# Shaping a nanobody against a peptidylprolyl isomerase

The target is a peptidylprolyl isomerase from Aspergillaceae: MGVTKQTISPGNGTDFPNPGSMCAIDYTGALYDPSRADNHFMGKEFDSSRSRGPLEVNIGIGKVIKGWDQGVLQMSLGERAILTISSDSAYGQRGFAGLIPAHSDLVFDCHLVSIDGKSI

The starting nanobody, numbered sequentially along its chain: QVQLVESGGGLVQAGGSLRLSCVVSGSTFRKATLGWYRQAPGKQRELVAAISANDITHYVDSVKGRFTISKDNAKKTVYLQMNSLKPEDTADYFCNLGIILGNDEPVWGQGTQVTVSS

Co-folded model of the target and the binder:
């Protein structure tokens, strides 16, 4: 699996997204940095939802990068987790506009705020 | 539906300045990563600069210190301030919009020509 999930704060353990679920997710995304074990291996930040509010997106149906589709399906409602995503499950050799270099592994700090309108 | 319209190109003497603008229609501007690319005749299109939704910027080495990307959320406009222009900067300049995390293809503008004379 090209994504590893480390739970930081548990969710309710009963409500999980299905493929196609509309999820609201607060996140911070950074480049993987093996020297930053003190910060979940999060290196240079490239994106976050802080200024915009939670991202609302359908999960599990190819609307987001593979690592998100796979990782968020494993999260229960209210869970905060670190998703470490290999480049093959993210942007691969193309990267993203220089902000994410080619072949970058990524780390996301994610909080699953709602599933299909349901929240804690 | 997103549309991008570039403006501000033209003919300028080496050492001069131009400011390119790209107006974005639609509701995606606030969450988008905006970029400027350029293509000289006979060459591949290359990245020049990008700015994320969180105002994180990236510049290619050949323009660092000379070009500045910025945006105005209220006007849904991304800018490229180009200073100390060189003949090598002559190209068609294209605005680009993409969403980090999304799998949708990026959206391109039609371009605006910049010609730097010696």

Every structure and effect on binding below is a computational prediction, not a measurement.

## Mutant 1

The binder gets glutamine in place of Arg30, which grazes target Ser51 and Arg52, and phenylalanine in place of Leu101, which sits in a pocket of target Tyr27, Ile65, Trp68 and Phe108. The pair seems to hurt predicted binding badly. No reliable complex emerges, so crowding by the ring is only a guess.

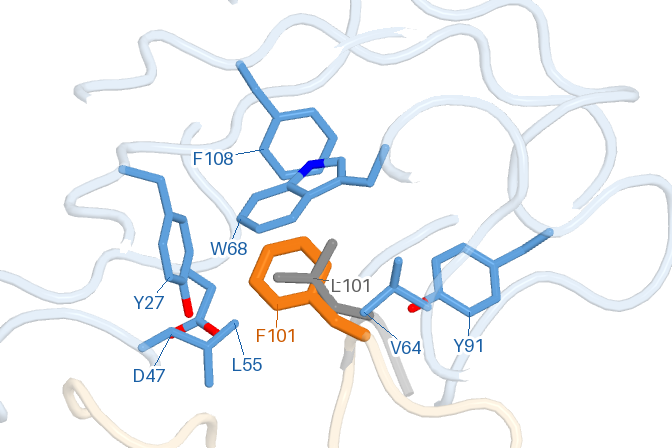
Phenylalanine (orange) in place of binder Leu101 (gray), with target residues including Tyr27, Trp68 and Phe108 in blue. Dashes in these pictures mark polar contacts in a single prediction; a bond that most other predictions lack is treated as absent in the text.

## Mutant 2

Glutamate goes in place of Thr33 and tryptophan in place of Ile100. Both old binder residues touch target Phe96, and the isoleucine also meets Phe46 and Asp47. These changes likely disfavor complex formation strongly. The binder's placement becomes uncertain, perhaps because charge or bulk suits this aromatic patch poorly.

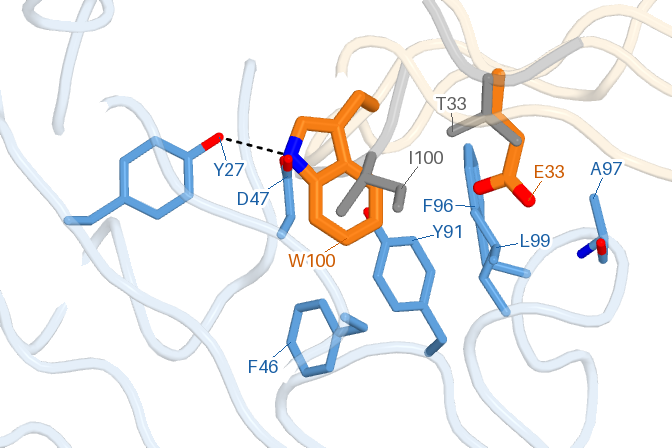
Tryptophan at binder position 100 and glutamate at 33, with target Phe46 and Phe96.

## Mutant 3

Asparagine goes in place of Ser52, which skims target Phe46 and Leu99, and histidine in place of the pocket residue Leu101. Together they compromise predicted affinity. Asn52 hydrogen-bonds to the target backbone at Phe46, but His101 trades the pocket's lining for target Leu55, suggesting that a polar ring is a poor match there.

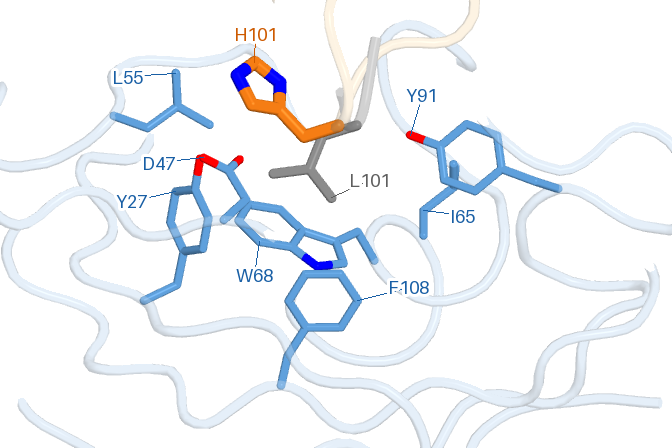
Histidine in place of binder Leu101, with target Tyr27, Leu55 and Trp68.

## Mutant 4

Methionine goes in place of Thr33, beside target Phe96, and aspartate in place of Asn103, which hydrogen-bonds to the target backbone from Gly62 to Val64. Predicted affinity plunges, leaving no trustworthy structure. Aspartate's side chain cannot donate hydrogen bonds as asparagine's does, which may contribute.

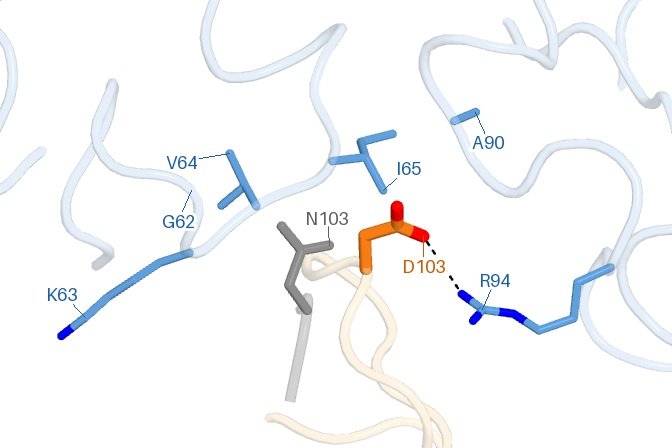
Aspartate in place of binder Asn103, with target Gly62, Lys63 and Val64.

## Mutant 5

The binder takes leucine in place of Ile56, which rests on target Glu45, Phe46 and Leu99, and glutamate in place of Gly98, which hardly reaches target Phe96. The pair is predicted to help binding, and this becomes the parent.

Leu56 keeps only Phe46, while Glu98 lies against Phe96 and forms a salt bridge with target Arg94. Binder Ile100 also meets the target's own Ile100. The new charge pair is a plausible cause, though neither change is tested alone.

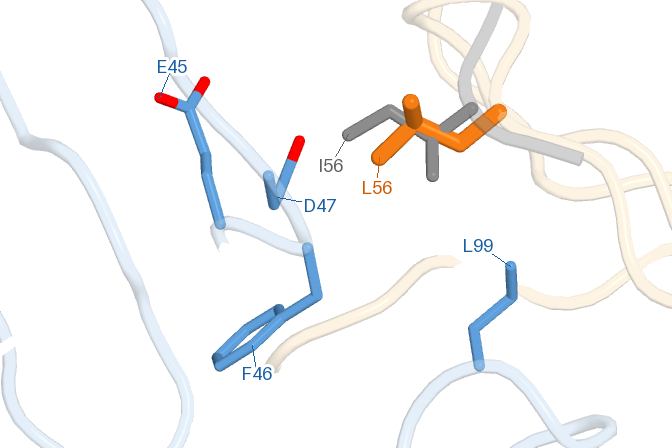
Leucine in place of binder Ile56, with target Glu45, Phe46 and Leu99.

## Mutant 6

Tyrosine goes in place of Ala50, just within reach of target Ala97. Modelled binding suffers. The tyrosine covers the target's Ala97 to Leu99 stretch and hydrogen-bonds to its backbone, but binder Leu47 and His58 each lose a contact there. The ring may simply displace useful packing.

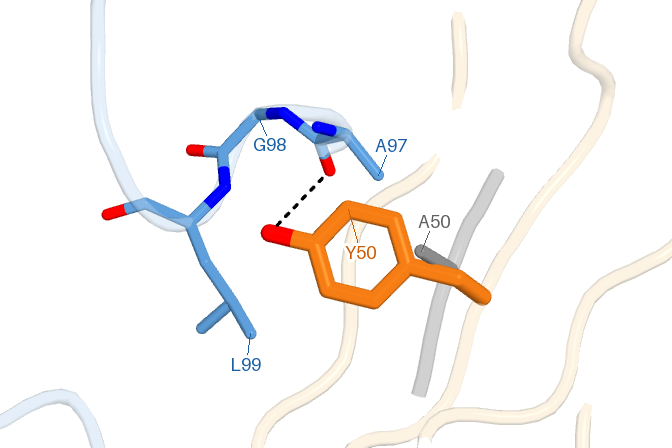
Tyrosine in place of binder Ala50, with target Ala97, Gly98 and Leu99.

## Mutant 7

Valines go in place of binder Ser52, near target Phe46 and Leu99, and binder Ile100, which spans target Phe46 and Phe96. Complex formation is likely much less favorable. No dependable arrangement appears, though a shorter side chain at 100 might fail to reach both rings.

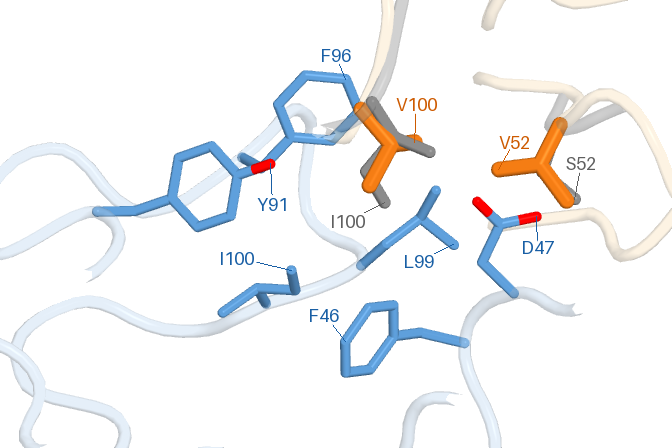
Valines at binder positions 52 and 100, with target Phe46, Phe96 and Leu99.

## Mutant 8

Phenylalanine goes in place of Ser52, near target Phe46, and isoleucine in place of Asn103, which holds the target's Gly62 to Val64 loop. Expected affinity is severely compromised, and the complex cannot be modelled with confidence. Either crowding at 52 or lost hydrogen bonds at 103 could be responsible.

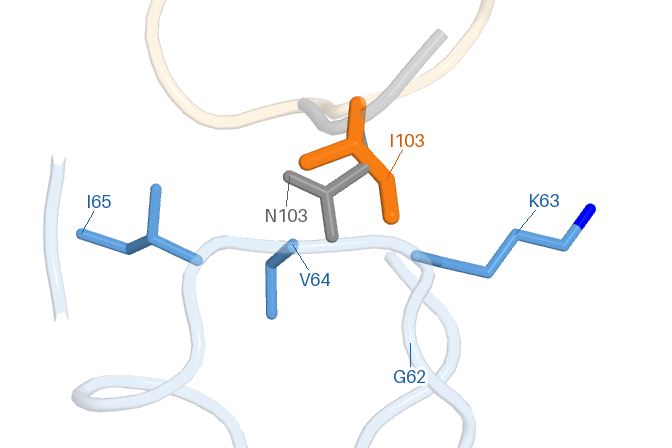
Isoleucine in place of binder Asn103, with target Gly62, Lys63 and Val64.

## Mutant 9

Arginine goes in place of Thr33, which touches target Phe96, and serine in place of Ala53, which touches target Arg52. Predicted affinity slips. Yet Arg33 adds target Leu99 and a hydrogen bond to the Ala97 backbone, and Ser53 bonds to target Asp47. Burying polar groups may cost more than these bonds repay.

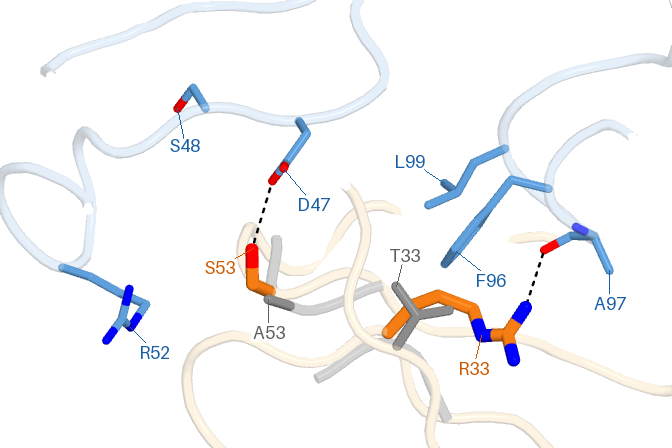
Arginine at binder position 33 and serine at 53, with target Asp47, Arg52 and Phe96.

## Mutant 10

Glycine goes in place of Leu56, which leans on target Phe46. The forecast is weaker binding. Gly56 merely brushes target Leu99, so the lost hydrophobic cover for Phe46 probably matters, although added flexibility could too.

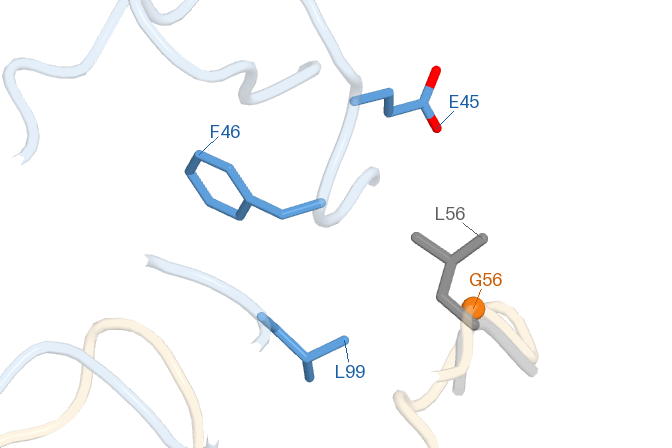
Glycine in place of binder Leu56, with target Glu45, Phe46 and Leu99.

## Mutant 11

Tryptophans go in place of Lys31, which grazes target Arg52, and Glu98, the partner of target Arg94. This seems to hurt modelled binding. Trp31 spreads over target residues including Tyr27, Arg52 and Leu55, and Trp98 over Arg94, Phe96 and Ala97. The extra packing may not make up for the missing salt bridge.

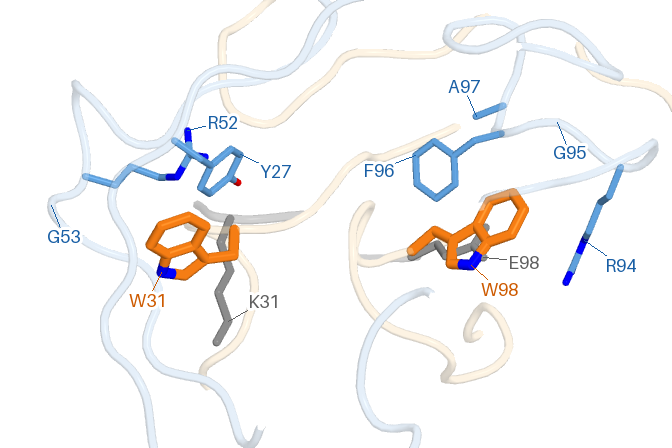
Tryptophans at binder positions 31 and 98, with target Arg52, Arg94 and Phe96.

## Mutant 12

Valine goes in place of Leu101, in the pocket around target Trp68. Complex formation is likely about unaffected, and the parent stays. Valine packs against target Val64 instead of Ile65 but keeps the aromatic contacts and the backbone hydrogen bonds to target Ile65 and Tyr91. A smaller aliphatic residue apparently suffices.

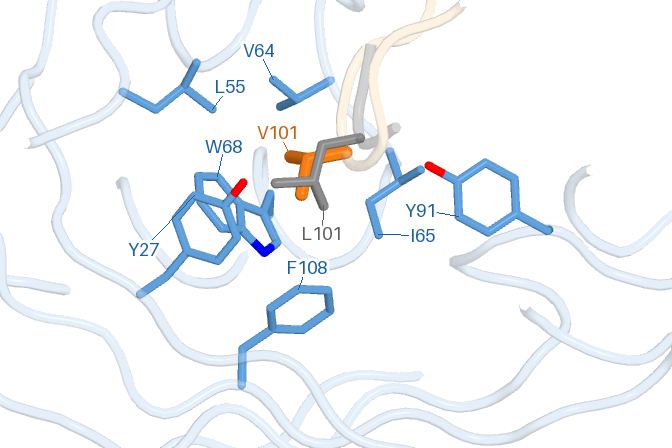
Valine in place of binder Leu101, with target Val64, Trp68 and Phe108.

## Mutant 13

Glutamate goes in place of Arg30, at the fringe of target Ser51 and Arg52, and asparagine in place of Thr33, against target Phe96. The resulting binder has lower predicted affinity. Glu30 still skims Arg52 and Asn33 still touches Phe96, so the contacts do not explain the loss.

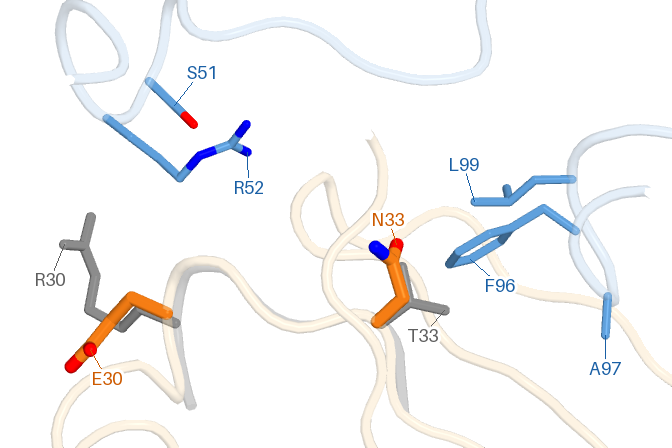
Asparagine at binder position 33 and glutamate at 30, with target Arg52 and Phe96.

## Mutant 14

The binder gets valine in place of Thr33 and methionine in place of Ile100, both of which touch target Phe96. Predicted affinity climbs, making this the parent. Val33 adds target Leu99, while Met100 retains target Phe46, Asp47, Phe96 and Ile100. A better hydrophobic fit seems likely, but the credit cannot be divided.

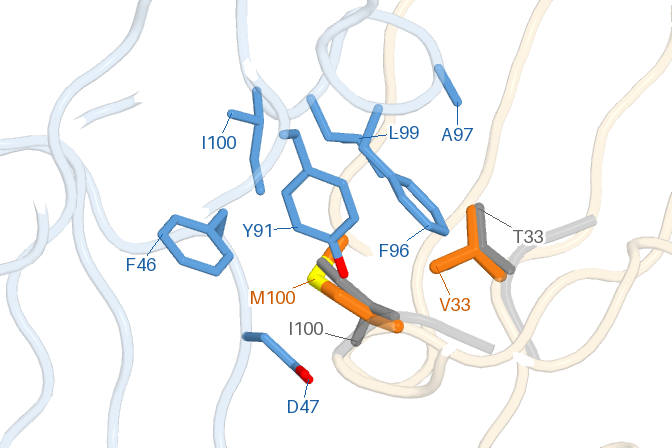
Methionine at binder position 100 and valine at 33, with target Phe46, Phe96 and Leu99.

## Mutant 15

Leucine goes in place of Ala53, against target Arg52, and aspartate in place of Glu98, paired with target Arg94. Binding is expected to suffer greatly. Both contacts survive, but binder Leu47, His58 and Met100 lose target Ala97, Leu99 and Ile100, respectively. The bulkier leucine or the shorter acid may shift the binder off that loop.

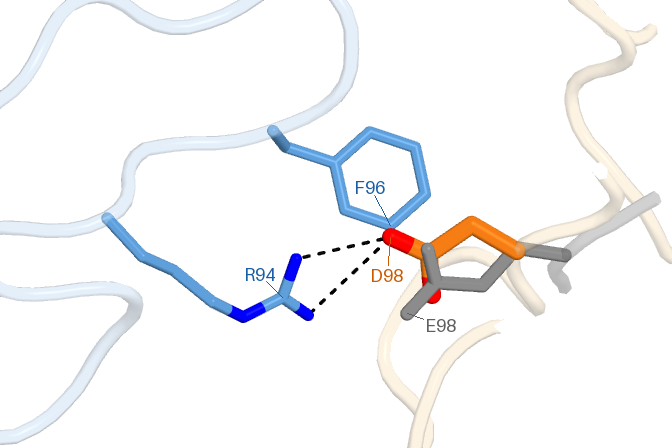
Aspartate in place of binder Glu98, with target Arg94 and Phe96.

## Mutant 16

Isoleucine goes in place of Gly102, which makes only glancing contact with target Lys63, Val64 and Tyr91. This seems to help computed binding and is carried forward. Ile102 settles against target Leu55 and Val57, probably covering an unused hydrophobic patch at no cost to the other main contacts.

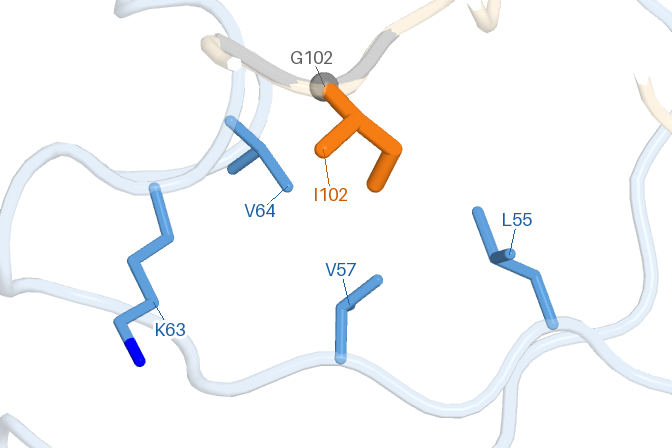
Isoleucine in place of binder Gly102, with target Leu55 and Val57.

## Mutant 17

Phenylalanine goes in place of the pocket residue Leu101, this time alone. It likely disfavors complex formation. The backbone hydrogen bonds persist, but the ring loses target Trp68 and picks up Phe46 and Asp47, suggesting that it cannot sit where leucine does.

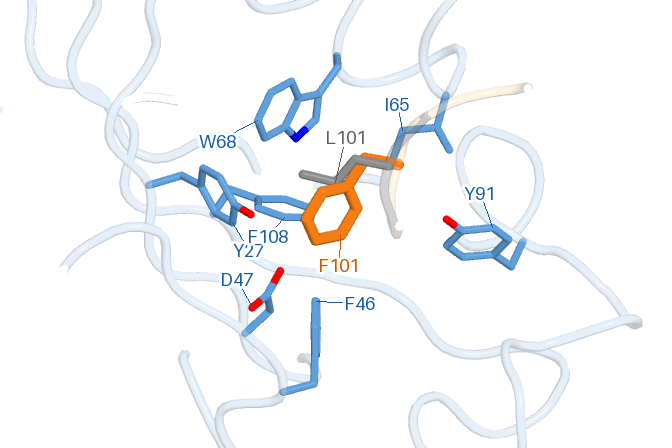
Phenylalanine in place of binder Leu101, with target Phe46, Asp47 and Trp68.

## Mutant 18

Leucine goes in place of Ser52, near target Phe46 and Leu99, and tryptophan in place of Leu101 in the pocket. Modelled affinity is heavily compromised. Leu52 now packs against both neighbors, and Trp101 reaches target Leu106 and hydrogen-bonds to Asp47. However, binder Val33, Asn54 and Leu56 all lose contacts, as though the added bulk pries the interface apart.

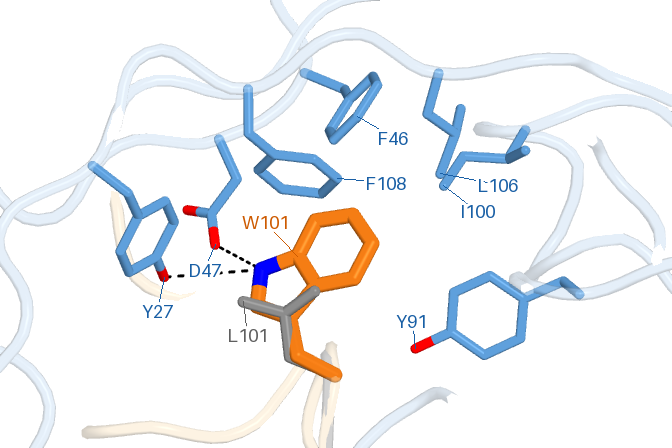
Tryptophan in place of binder Leu101, with target Asp47, Leu106 and Phe108.

## Mutant 19

Glutamine goes in place of Thr57, which scarcely meets target Leu99, and isoleucine in place of Leu101 in the pocket. Predicted affinity is roughly preserved, and the parent stays. Gln57 remains peripheral, while Ile101 keeps target Tyr27, Trp68 and Phe108, consistent with a preference for branched aliphatic residues.

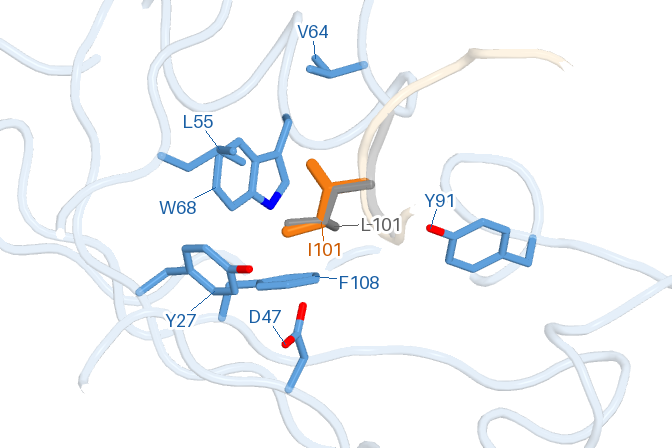
Isoleucine in place of binder Leu101, with target Tyr27, Trp68 and Phe108.

## What this target wants

The best design is mutant 16, which carries Val33, Leu56, Glu98, Met100 and Ile102 and is predicted to bind far better than the start: QVQLVESGGGLVQAGGSLRLSCVVSGSTFRKAVLGWYRQAPGKQRELVAAISANDLTHYVDSVKGRFTISKDNAKKTVYLQMNSLKPEDTADYFCNLEIMLINDEPVWGQGTQVTVSS

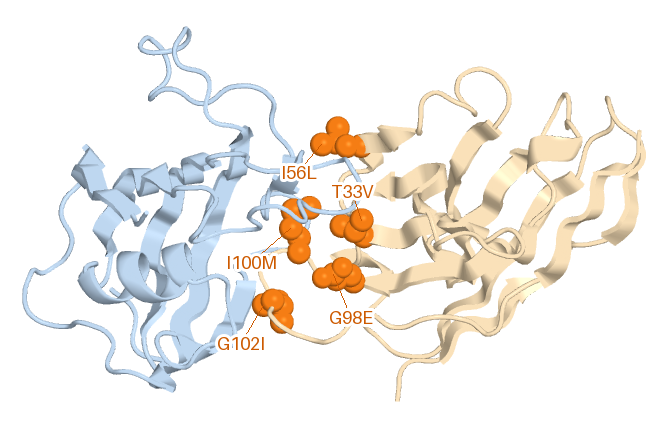
The final complex, with the target pale blue, the binder pale orange and the changed side chains as orange spheres.

The predictions favor a binder anchored by its CDR3 loop. Position 101 suits leucine, valine or isoleucine in the target's aromatic pocket, with its backbone bonded to target Ile65 and Tyr91. Isoleucine at 102, the only gain isolated to one change, covers target Leu55 and Val57. On either side, the favored design pairs Glu98 with target Arg94 and keeps Asn103 bonded to the target backbone.

Around that anchor, the predictions prefer moderate hydrophobic side chains at binder positions 33, 56 and 100, facing target Phe46, Phe96 and Leu99. They argue against rings at 101, tyrosine at 50 and glycine at 56. Paired changes also cast doubt on charge at 33, larger residues at 52 or 53, and replacing Asn103. Above all, they discourage bulk that wins new contacts by disturbing existing ones.